# Mutating a minibinder against a Leptospira thioester hydrolase

Our target is an acyl-CoA thioester hydrolase of the YbgC/YbaW family, from Leptospira.

Target sequence: MKSKENNFQYSFRVRYSEVDSQGIVFNANYLNYLDVAITEYFRSKGISYSEFIERYQLDFHVVQSLIDYRNGAKFDDVLDVLLSPSYKSSKIYWSFQIKCSEKNICSGMLTYITVSHVTKKIVSLPEEVGRLLEFSVKVDTKE

Starting minibinder: SEEERRLNEPVYPRIVVRDTGQRERIVAAAKEQVARQDPPGSATWSEGDNIVVMINVARGRVHELDELERELKALQ

Folding the sequences together gives this model.
């Protein structure tokens, strides 16, 4: 976890419709879990995702999903999605880890790009928005 | 019905507690509530000196969080 200021996590229970015949979560459903967790992150900052889009006239599009799968999750497990968002210019980086108790299920990063809802062009995320949503500013590392 | 739809509407109540170093216990209690809910879901995060727990529940079930709130407040 890269920042303790937020310490945001979203917890939910795996449903039967999300698993295969062996009771193991289909890998594609982890993208849906992340999408839900991100919408809850917006709510944690006082604004639903739909209200945000209407107010700021911005859209976000996923341009990259990097997921490292470590263990399968099972029906009825309670999963924790830990999110640490940062941004630079037009891109938002959702660093994430999904856990079941002490077990690492998967981890990685979703990269969003900011698009003006009006012009449909890529735009920089306004600094005001980065502060509202408490995104850290991503800096280039020498590592 | 209109009343049935209203009572099933999702709402997002928040429980705010002071962070006295008990975050893991707070999260565990919220997760225990999630395990009993259908559909379940809770978010937990830090705001200054506080820990916030936000739980997605049907409007008609908000009262089921009363015991959780008492439990969390006892940890501050």
């Amino acid at each position: 976890m890269k920042s303790k200021e937020n310490n945001f996590q979203y917890s939910f229970r795996v449903r039967y419709s999300e698993v295969d015949s062996q009771g193991i979560v289909f890998n594609a459903n982890y993208l849906n879990y992340l999408d839900v967790a991100i919408t809850e992150y917006f709510r944690s900052k006082g604004i639903s995702y739909s209200e945000f889009i209407e107010r700021y006239q911005l859209d976000f599009h996923v341009v990259q999903s990097l997921i490292d799968y470590r263990n399968g999750a099972k029906f009825d497990d309670v999963l924790d999605v830990l999110l640490s968002p940062s941004y630079k210019s037009s891109k938002i980086y959702w660093s994430f880890q999904i856990k079941c108790s002490e077990k690492n299920i998967c981890s990685g990063m979703l990269t969003y790009i900011t698009v003006s809802h009006v012009t449909k062009k890529i735009v920089s995320l306004p600094e005001e928005v980065g502060r509202l949503l408490e995104f850290s500013v991503k800096v280039d590392t020498k590592e | 019905s209109e009343e049935e739809r209203r009572l099933n509407e999702p709402v997002y109540p928040r429980i705010v507690v002071r962070d006295t170093g008990q975050r893991e216990r707070i999260v565990a209690a919220a997760k225990e509530q999630v395990a009993r809910q259908d559909p379940p879901g809770s978010a937990t995060w830090s705001e200054g000196d506080n820990i916030v727990v936000m739980i997605n529940v049907a409007r008609g079930r908000v009262h089921e969080l009363d015991e959780l709130e008492r439990e969390l407040k006892a940890l501050q």

All the structures and binding effects we discuss are computed predictions, not measurements.

## The binder's first and second strands

We begin with Arg14Ser in the binder, and the predicted outcome is a steep decline in binding. Arg14, on the first strand, hydrogen-bonds to the backbone of Arg43 in a target helix. With serine, the model finds no convincing way to place the binder, perhaps because so short a side chain cannot span that gap. The starting design remains the running best.

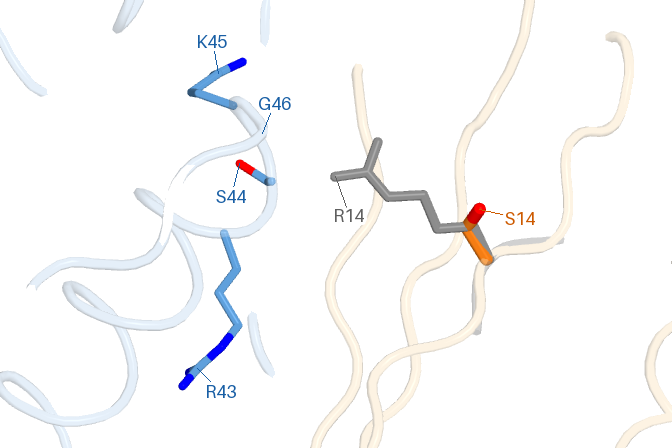
Arg14Ser near target Arg43 and Ser44, overlaid on the earlier pose, with the old side chain gray, the new one orange and target residues blue. Throughout, dashed lines are the polar contacts of just the one model drawn; the discussion ignores those that don't recur across predictions.

Next, Ser42Val increases the binder's predicted affinity. This second-strand position keeps its backbone hydrogen bond to target Ser11, while binder Arg23 and Val34 gain packing against target Asn7 and Arg13, respectively. Valine's branched side chain favors strand geometry, so it may steady the pairing between the proteins. This becomes the running best.

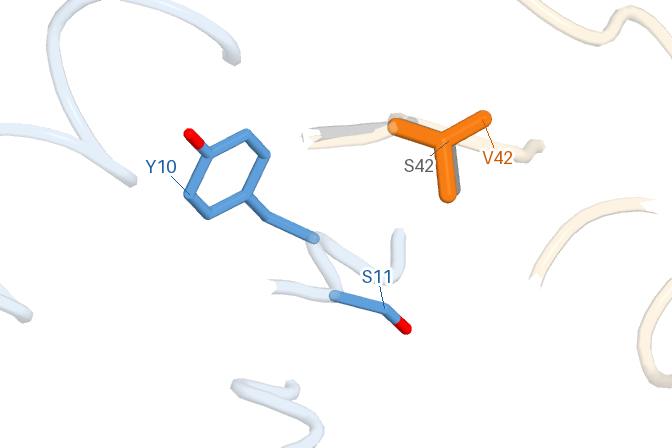
Ser42Val beside target Tyr10 and Ser11.

Modelled binding by the Thr44Lys variant falls far behind the running best. Further along the same strand, lysine keeps the backbone bond to target Gln9, packs against it and adds a hydrogen bond to target Ser11. But binder Tyr12 and Pro40 lose hydrogen bonds to target Arg43 and Tyr10. Losing a branched residue may loosen the strand, outweighing the local gains. We keep threonine.

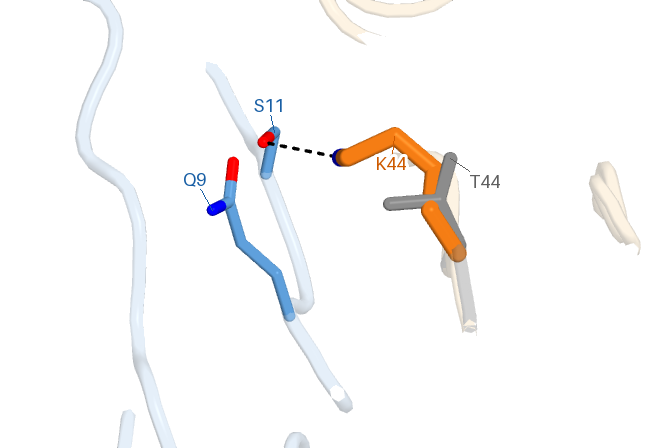
Thr44Lys with target Gln9 and Ser11.

For Ala35Val + Thr44Ile + Ser46Asn, the predicted verdict is improved binding. Binder position 35, on the second helix, still only grazes target Arg13 and Val78. Ile44 keeps the backbone bond to target Gln9 and adds packing there, while Asn46 holds on to target Asn6 but gives up serine's hydrogen bond to target Asn7. Isoleucine offers branching with more nonpolar surface, though we cannot single it out. All three mutations enter the running best.

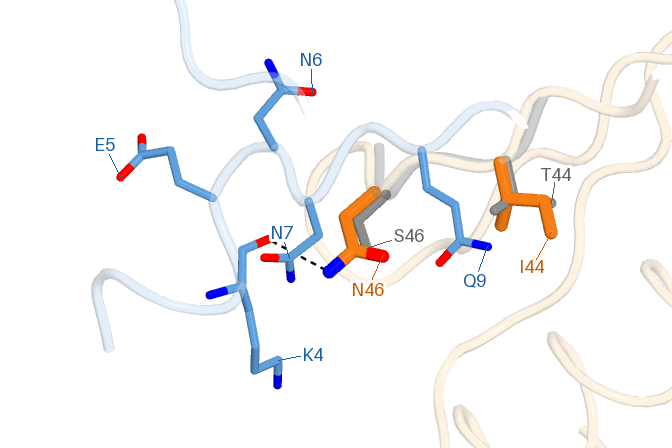
Ser46Asn and Thr44Ile alongside target Asn6, Asn7 and Gln9.

## Around the target's helix and loops

According to the prediction, Arg14Ala + Arg23Trp binds less well than the running best. Ala14 has no lasting contact where arginine reached the backbone of target Arg43 and Ser44. On the binder's second helix, Trp23 packs against target Asn7 instead of hydrogen-bonding to its backbone, and binder Asn46 trades its backbone bond to target Asn6 for a bond to Asn7. Either mutation could be responsible, and we keep neither.

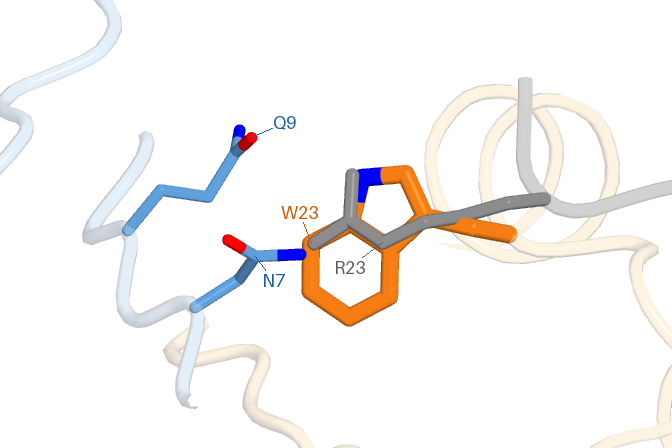
Arg23Trp near target Asn7 and Gln9.

Now we try Tyr12Arg + Ile44Thr + Trp45Asn, and predicted binding drops sharply. In a binder loop, Arg12 gains a salt bridge to target Glu40 but puts positive charge beside target Arg43. Thr44 loses the packing on target Gln9. Asn45 still touches target Phe8 and Ser44 and hydrogen-bonds to both, yet binder Arg14 and Asn46 lose their bonds to the target backbone. The new polar contacts apparently cannot make up for these costs, so the running best stands.

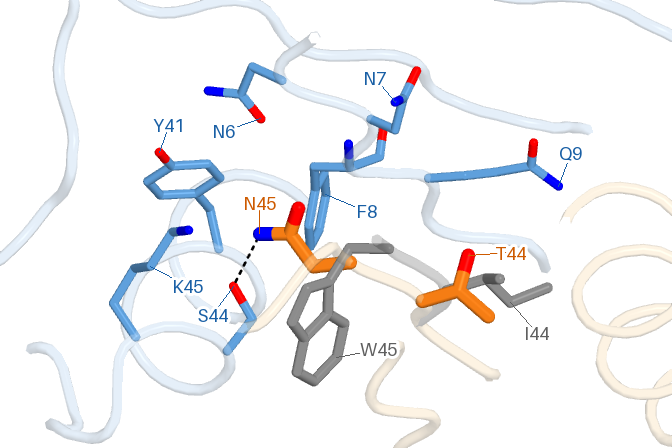
Trp45Asn and Ile44Thr with target Phe8, Gln9 and Ser44.

The combination Asp38Lys + Ile44Met + Glu47Leu lowers the computed affinity. The binder's loop residue Asp38 forms salt bridges with target Arg13 and Arg15, and lysine, sharing their charge, makes no lasting contact. Met44 preserves the contacts with target Gln9, while Leu47 loses only a glancing touch on target Ser44. The charge reversal is the likeliest cause, although it is not tested alone. We discard the set.

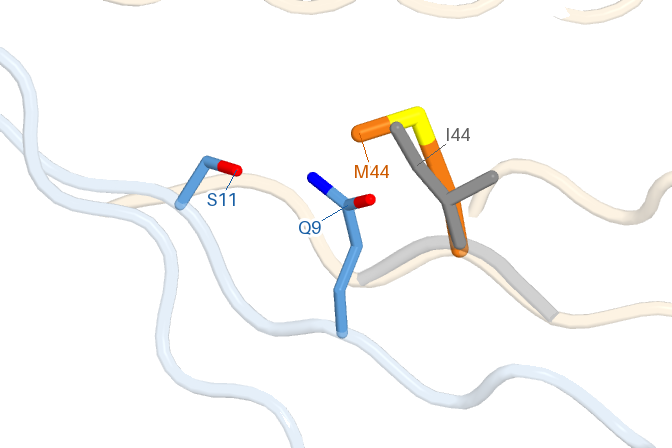
Ile44Met beside target Gln9 and Ser11.

In the model, binding by Val27Ala + Gly41Leu + Met54Leu trails the running best by a wide margin. Binder helix position 27 still just brushes target Gln9, and third-strand position 54 still rests on target Arg43. Leu41 adds packing on target Tyr10, but its loop suffers: binder Asp38 loses its salt bridge to target Arg13, and Pro39 and Pro40 lose backbone bonds to target Arg15 and Tyr10. That loop may need glycine's flexibility. Nothing carries forward.

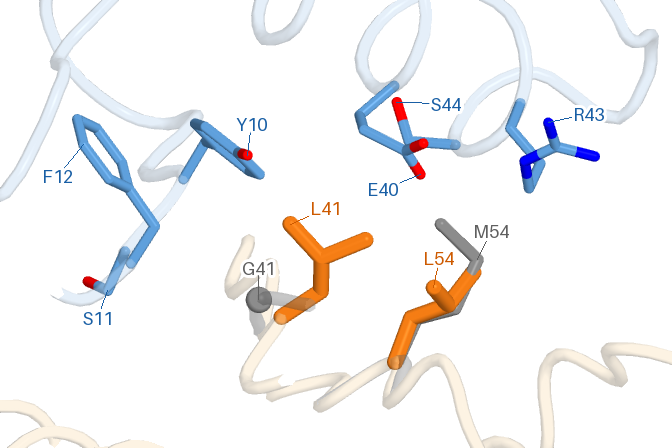
Gly41Leu and Met54Leu with target Tyr10, Phe12 and Arg43.

## The paired strand and the binder loop before it

The computed verdict on Val42Ser + Ile44Thr is much weaker binding. These binder positions pair with target Ser11 and Gln9, and after the reversions no reliable complex emerges. That fits a preference for branched, nonpolar residues here. Still, the starting design docks with both serine and threonine, so the surrounding sequence probably matters too. We keep valine and isoleucine.

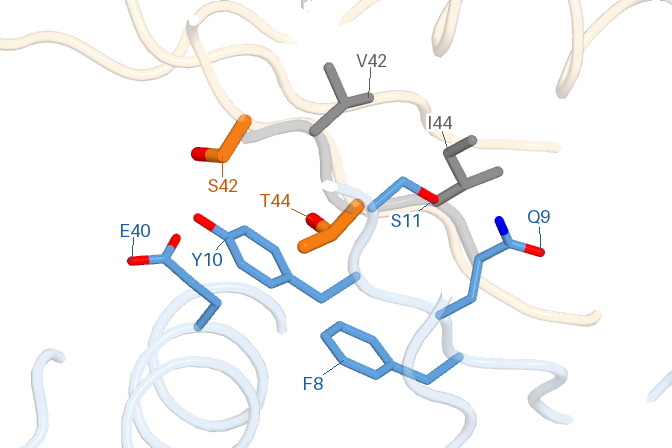
Ile44Thr and Val42Ser near target Gln9 and Ser11, overlaid on the earlier pose.

The prediction has Pro39Leu + Glu64Leu binding better than the running best. Leu39 keeps the binder loop's backbone bond to target Arg15, and position 64, on the third helix, has no sustained target contact either way. Binder Lys31 shifts its packing from target Asp80 to Ser11, and binder Val34 loses packing on target Phe12 and Arg13. These contacts do not explain the gain. The pair joins the running best.

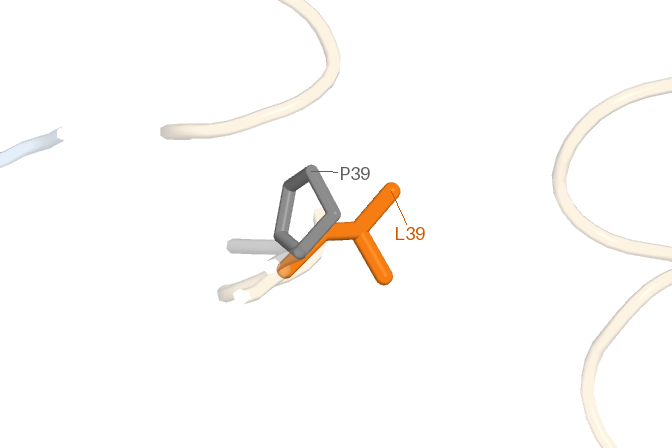
Pro39Leu, with no target residue near enough to be drawn.

We then introduce Arg14Met + Ala43Pro + Ile44Phe, and the modelled result is a large loss of binding. Met14 gives up the hydrogen bond to target Arg43. Pro43 extends alanine's contact with target Phe8 to Tyr10 and Glu40, and Phe44 packs on target Gln9 while keeping the backbone bond. Proline lacks a backbone NH and fits strands poorly, which makes it a suspect despite the added packing. The running best is unchanged.

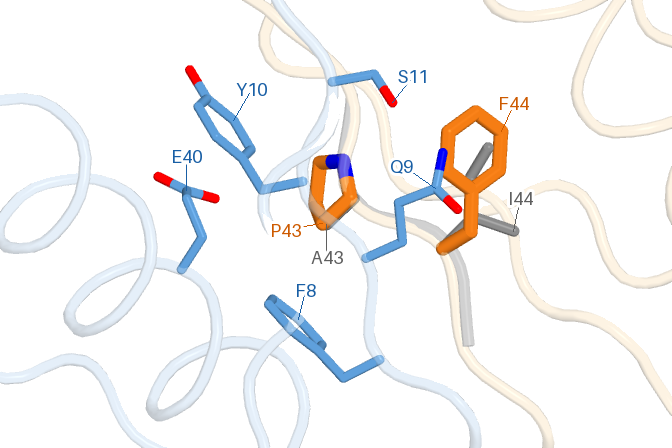
Ala43Pro and Ile44Phe with target Phe8, Gln9, Tyr10 and Glu40.

Together, Lys31Phe + Leu39Asp + Val42Trp greatly reduce predicted affinity. In the running best, helical Lys31 lies against target Ser11 and Val78 and forms a salt bridge with target Asp80, while Leu39 and Val42 make backbone bonds to target Arg15 and Ser11. The variant has no trustworthy docked structure. Lost charge and crowding by two aromatic rings are plausible causes, but we cannot separate them. We leave all three behind.

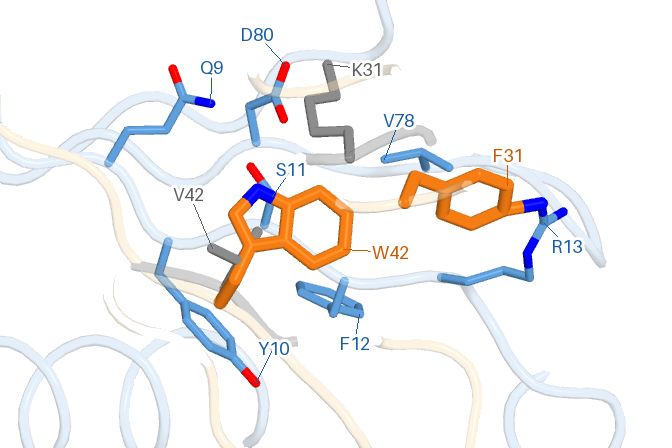
Lys31Phe and Val42Trp near target Ser11, Val78 and Asp80.

## Side chains on and around the strand pairing

With Arg14Met alone, predicted binding resembles that of the running best. Methionine only skims target Arg43, so arginine's hydrogen bond appears dispensable in this background. Given the serine and alanine variants, side-chain length may matter more than charge. This also points to Ala43Pro or Ile44Phe as the trouble in the earlier triple. We retain Arg14.

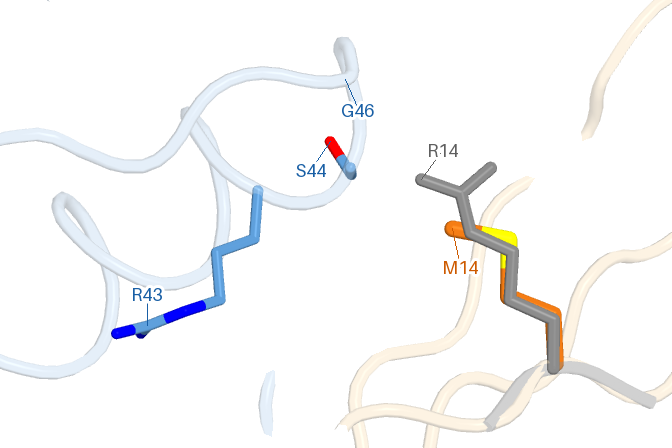
Arg14Met with target Arg43, Ser44 and Gly46.

For Lys31Leu + Ile44Phe, the modelled verdict is worsened binding. Leu31 preserves the packing on target Ser11 and Val78 but cannot form the salt bridge with target Asp80. Phe44 again packs on target Gln9, though it lacks isoleucine's branching next to the backbone. Either loss could account for the decline, and we adopt neither mutation.

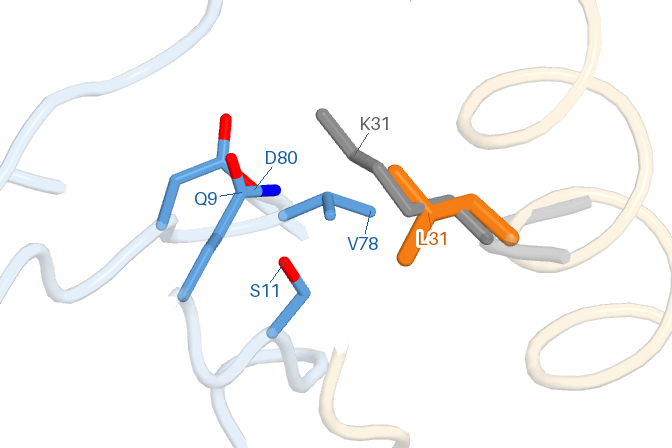
Lys31Leu among target Ser11, Val78 and Asp80.

According to the prediction, Asn46Ser binds about as well as the running best. Both residues pack on target Asn6 and pair with its backbone, an interaction that needs no particular side chain. The earlier gain from the triple containing Ser46Asn therefore probably owes more to Val35 or Ile44. Asn46 stays.

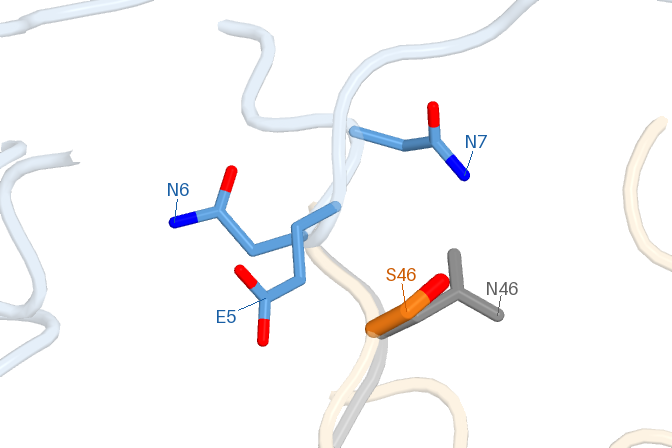
Asn46Ser beside target Glu5, Asn6 and Asn7.

Our next step is Tyr12Gln + Val27Leu + Trp45Ser, and computed binding declines steeply. Gln12 still lies against target Arg43, and Leu27 gains packing on target Gln9. Ser45 touches target Phe8 but no longer reaches target Ser44, and binder Arg14 and Asn46 lose their bonds to the target backbone, just as in the Trp45Asn combination. Tryptophan may brace this region, although both variants also alter Tyr12. We stay with the running best.

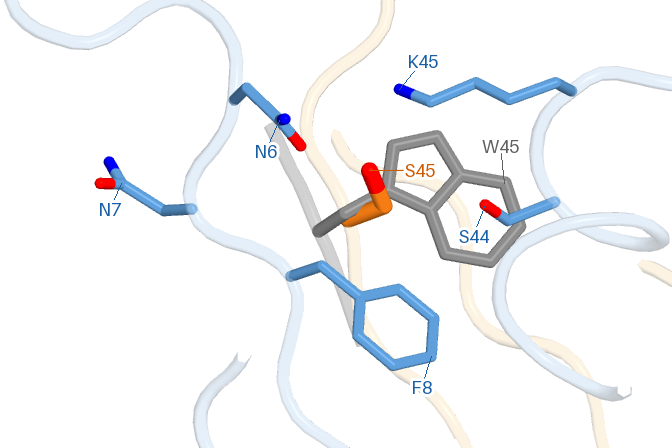
Trp45Ser with target Asn7, Phe8 and Ser44.

Within the binder, Lys31Arg + Ala43Asp sharply decreases the expected affinity. The binder now docks differently: Arg31 leaves target Ser11, Val78 and Asp80 for Leu66, and Asp43 leaves target Phe8 for Tyr69. Since arginine preserves lysine's charge, the stronger suspect is aspartate, which would put a charge against the target's phenylalanine ring in the original pose. Neither is tested alone, and neither is kept.

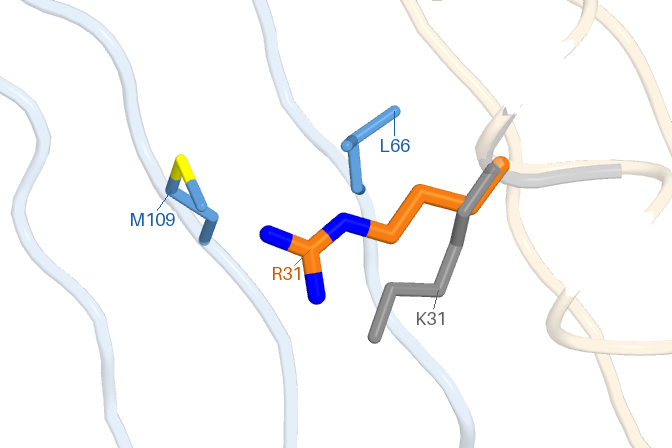
Lys31Arg near target Leu66 and Met109, with the old binder overlaid on the new pose.

Predicted binding by Ile44His + Trp45Ser lags far behind the running best. His44 maintains the backbone bond to target Gln9 and packs against it, while Ser45 again loses target Ser44. Binder Arg14, Arg23 and Asn46 lose bonds to the backbone of target Arg43, Asn7 and Asn6, respectively. Tyr12 is untouched here, which strengthens the case that tryptophan supports these contacts, though histidine may contribute to the loss. We drop both mutations.

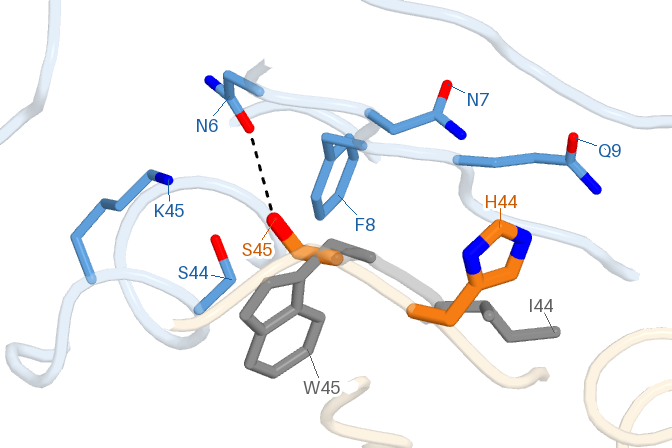
Trp45Ser and Ile44His with target Phe8, Gln9 and Ser44.

For Tyr12Trp, the predicted verdict is essentially steady binding. Tryptophan packs on target Arg43 as tyrosine does and adds a hydrogen bond to target Glu40, with no clear benefit. Either aromatic ring seems a suitable partner for the arginine, and we keep Tyr12.

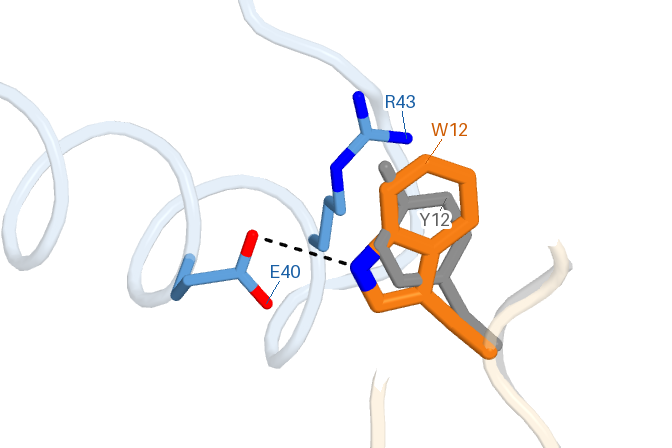
Tyr12Trp with target Glu40 and Arg43.

## What this target wants from a binder

The overall best design carries Ala35Val + Pro39Leu + Ser42Val + Thr44Ile + Ser46Asn + Glu64Leu. It is predicted to bind far better than the starting design, with a confidently modelled interface.

Its sequence: SEEERRLNEPVYPRIVVRDTGQRERIVAAAKEQVVRQDLPGVAIWNEGDNIVVMINVARGRVHLLDELERELKALQ

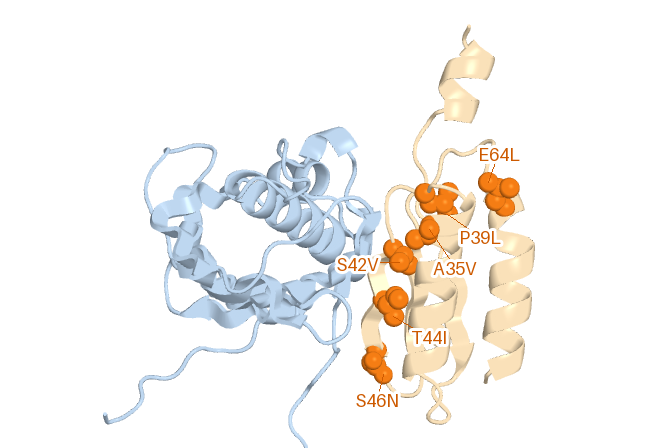
The whole final complex, with the target pale blue, the binder pale orange and side chains that differ from the start shown as orange spheres.

The predictions favor a well-formed binder strand, with positions 42, 44 and 46 pairing through their backbone with target Ser11, Gln9 and Asn6. They prefer branched, nonpolar residues at 42 and 44, with the clearest evidence for Val42, and accept serine or asparagine at 46. Between these, small Ala43 and bulky Trp45 pack on target Phe8, with the tryptophan also reaching target Ser44.

Around that strand, the predictions favor matched charges: binder Asp38 for target Arg13 and Arg15, and binder Lys31 for target Asp80. Against target Arg43, they favor an aromatic residue at binder position 12 and a long one, arginine or methionine, at 14. Binder Met54, Arg23, Val35 and Leu39 supply further contacts, with their individual value unresolved.

The mutations to avoid, on these predictions, are serine at binder position 14 and lysine at 44. Less certainly, because they appear only in combinations, we would also avoid positive charge at 12 or 38, a nonpolar residue at 31, bulk at 41, proline or aspartate at 43, and a small residue at 45. Extra local contacts often accompany weaker predicted binding, so what the models seem to reward is keeping the strand pairing and its surrounding contacts intact together.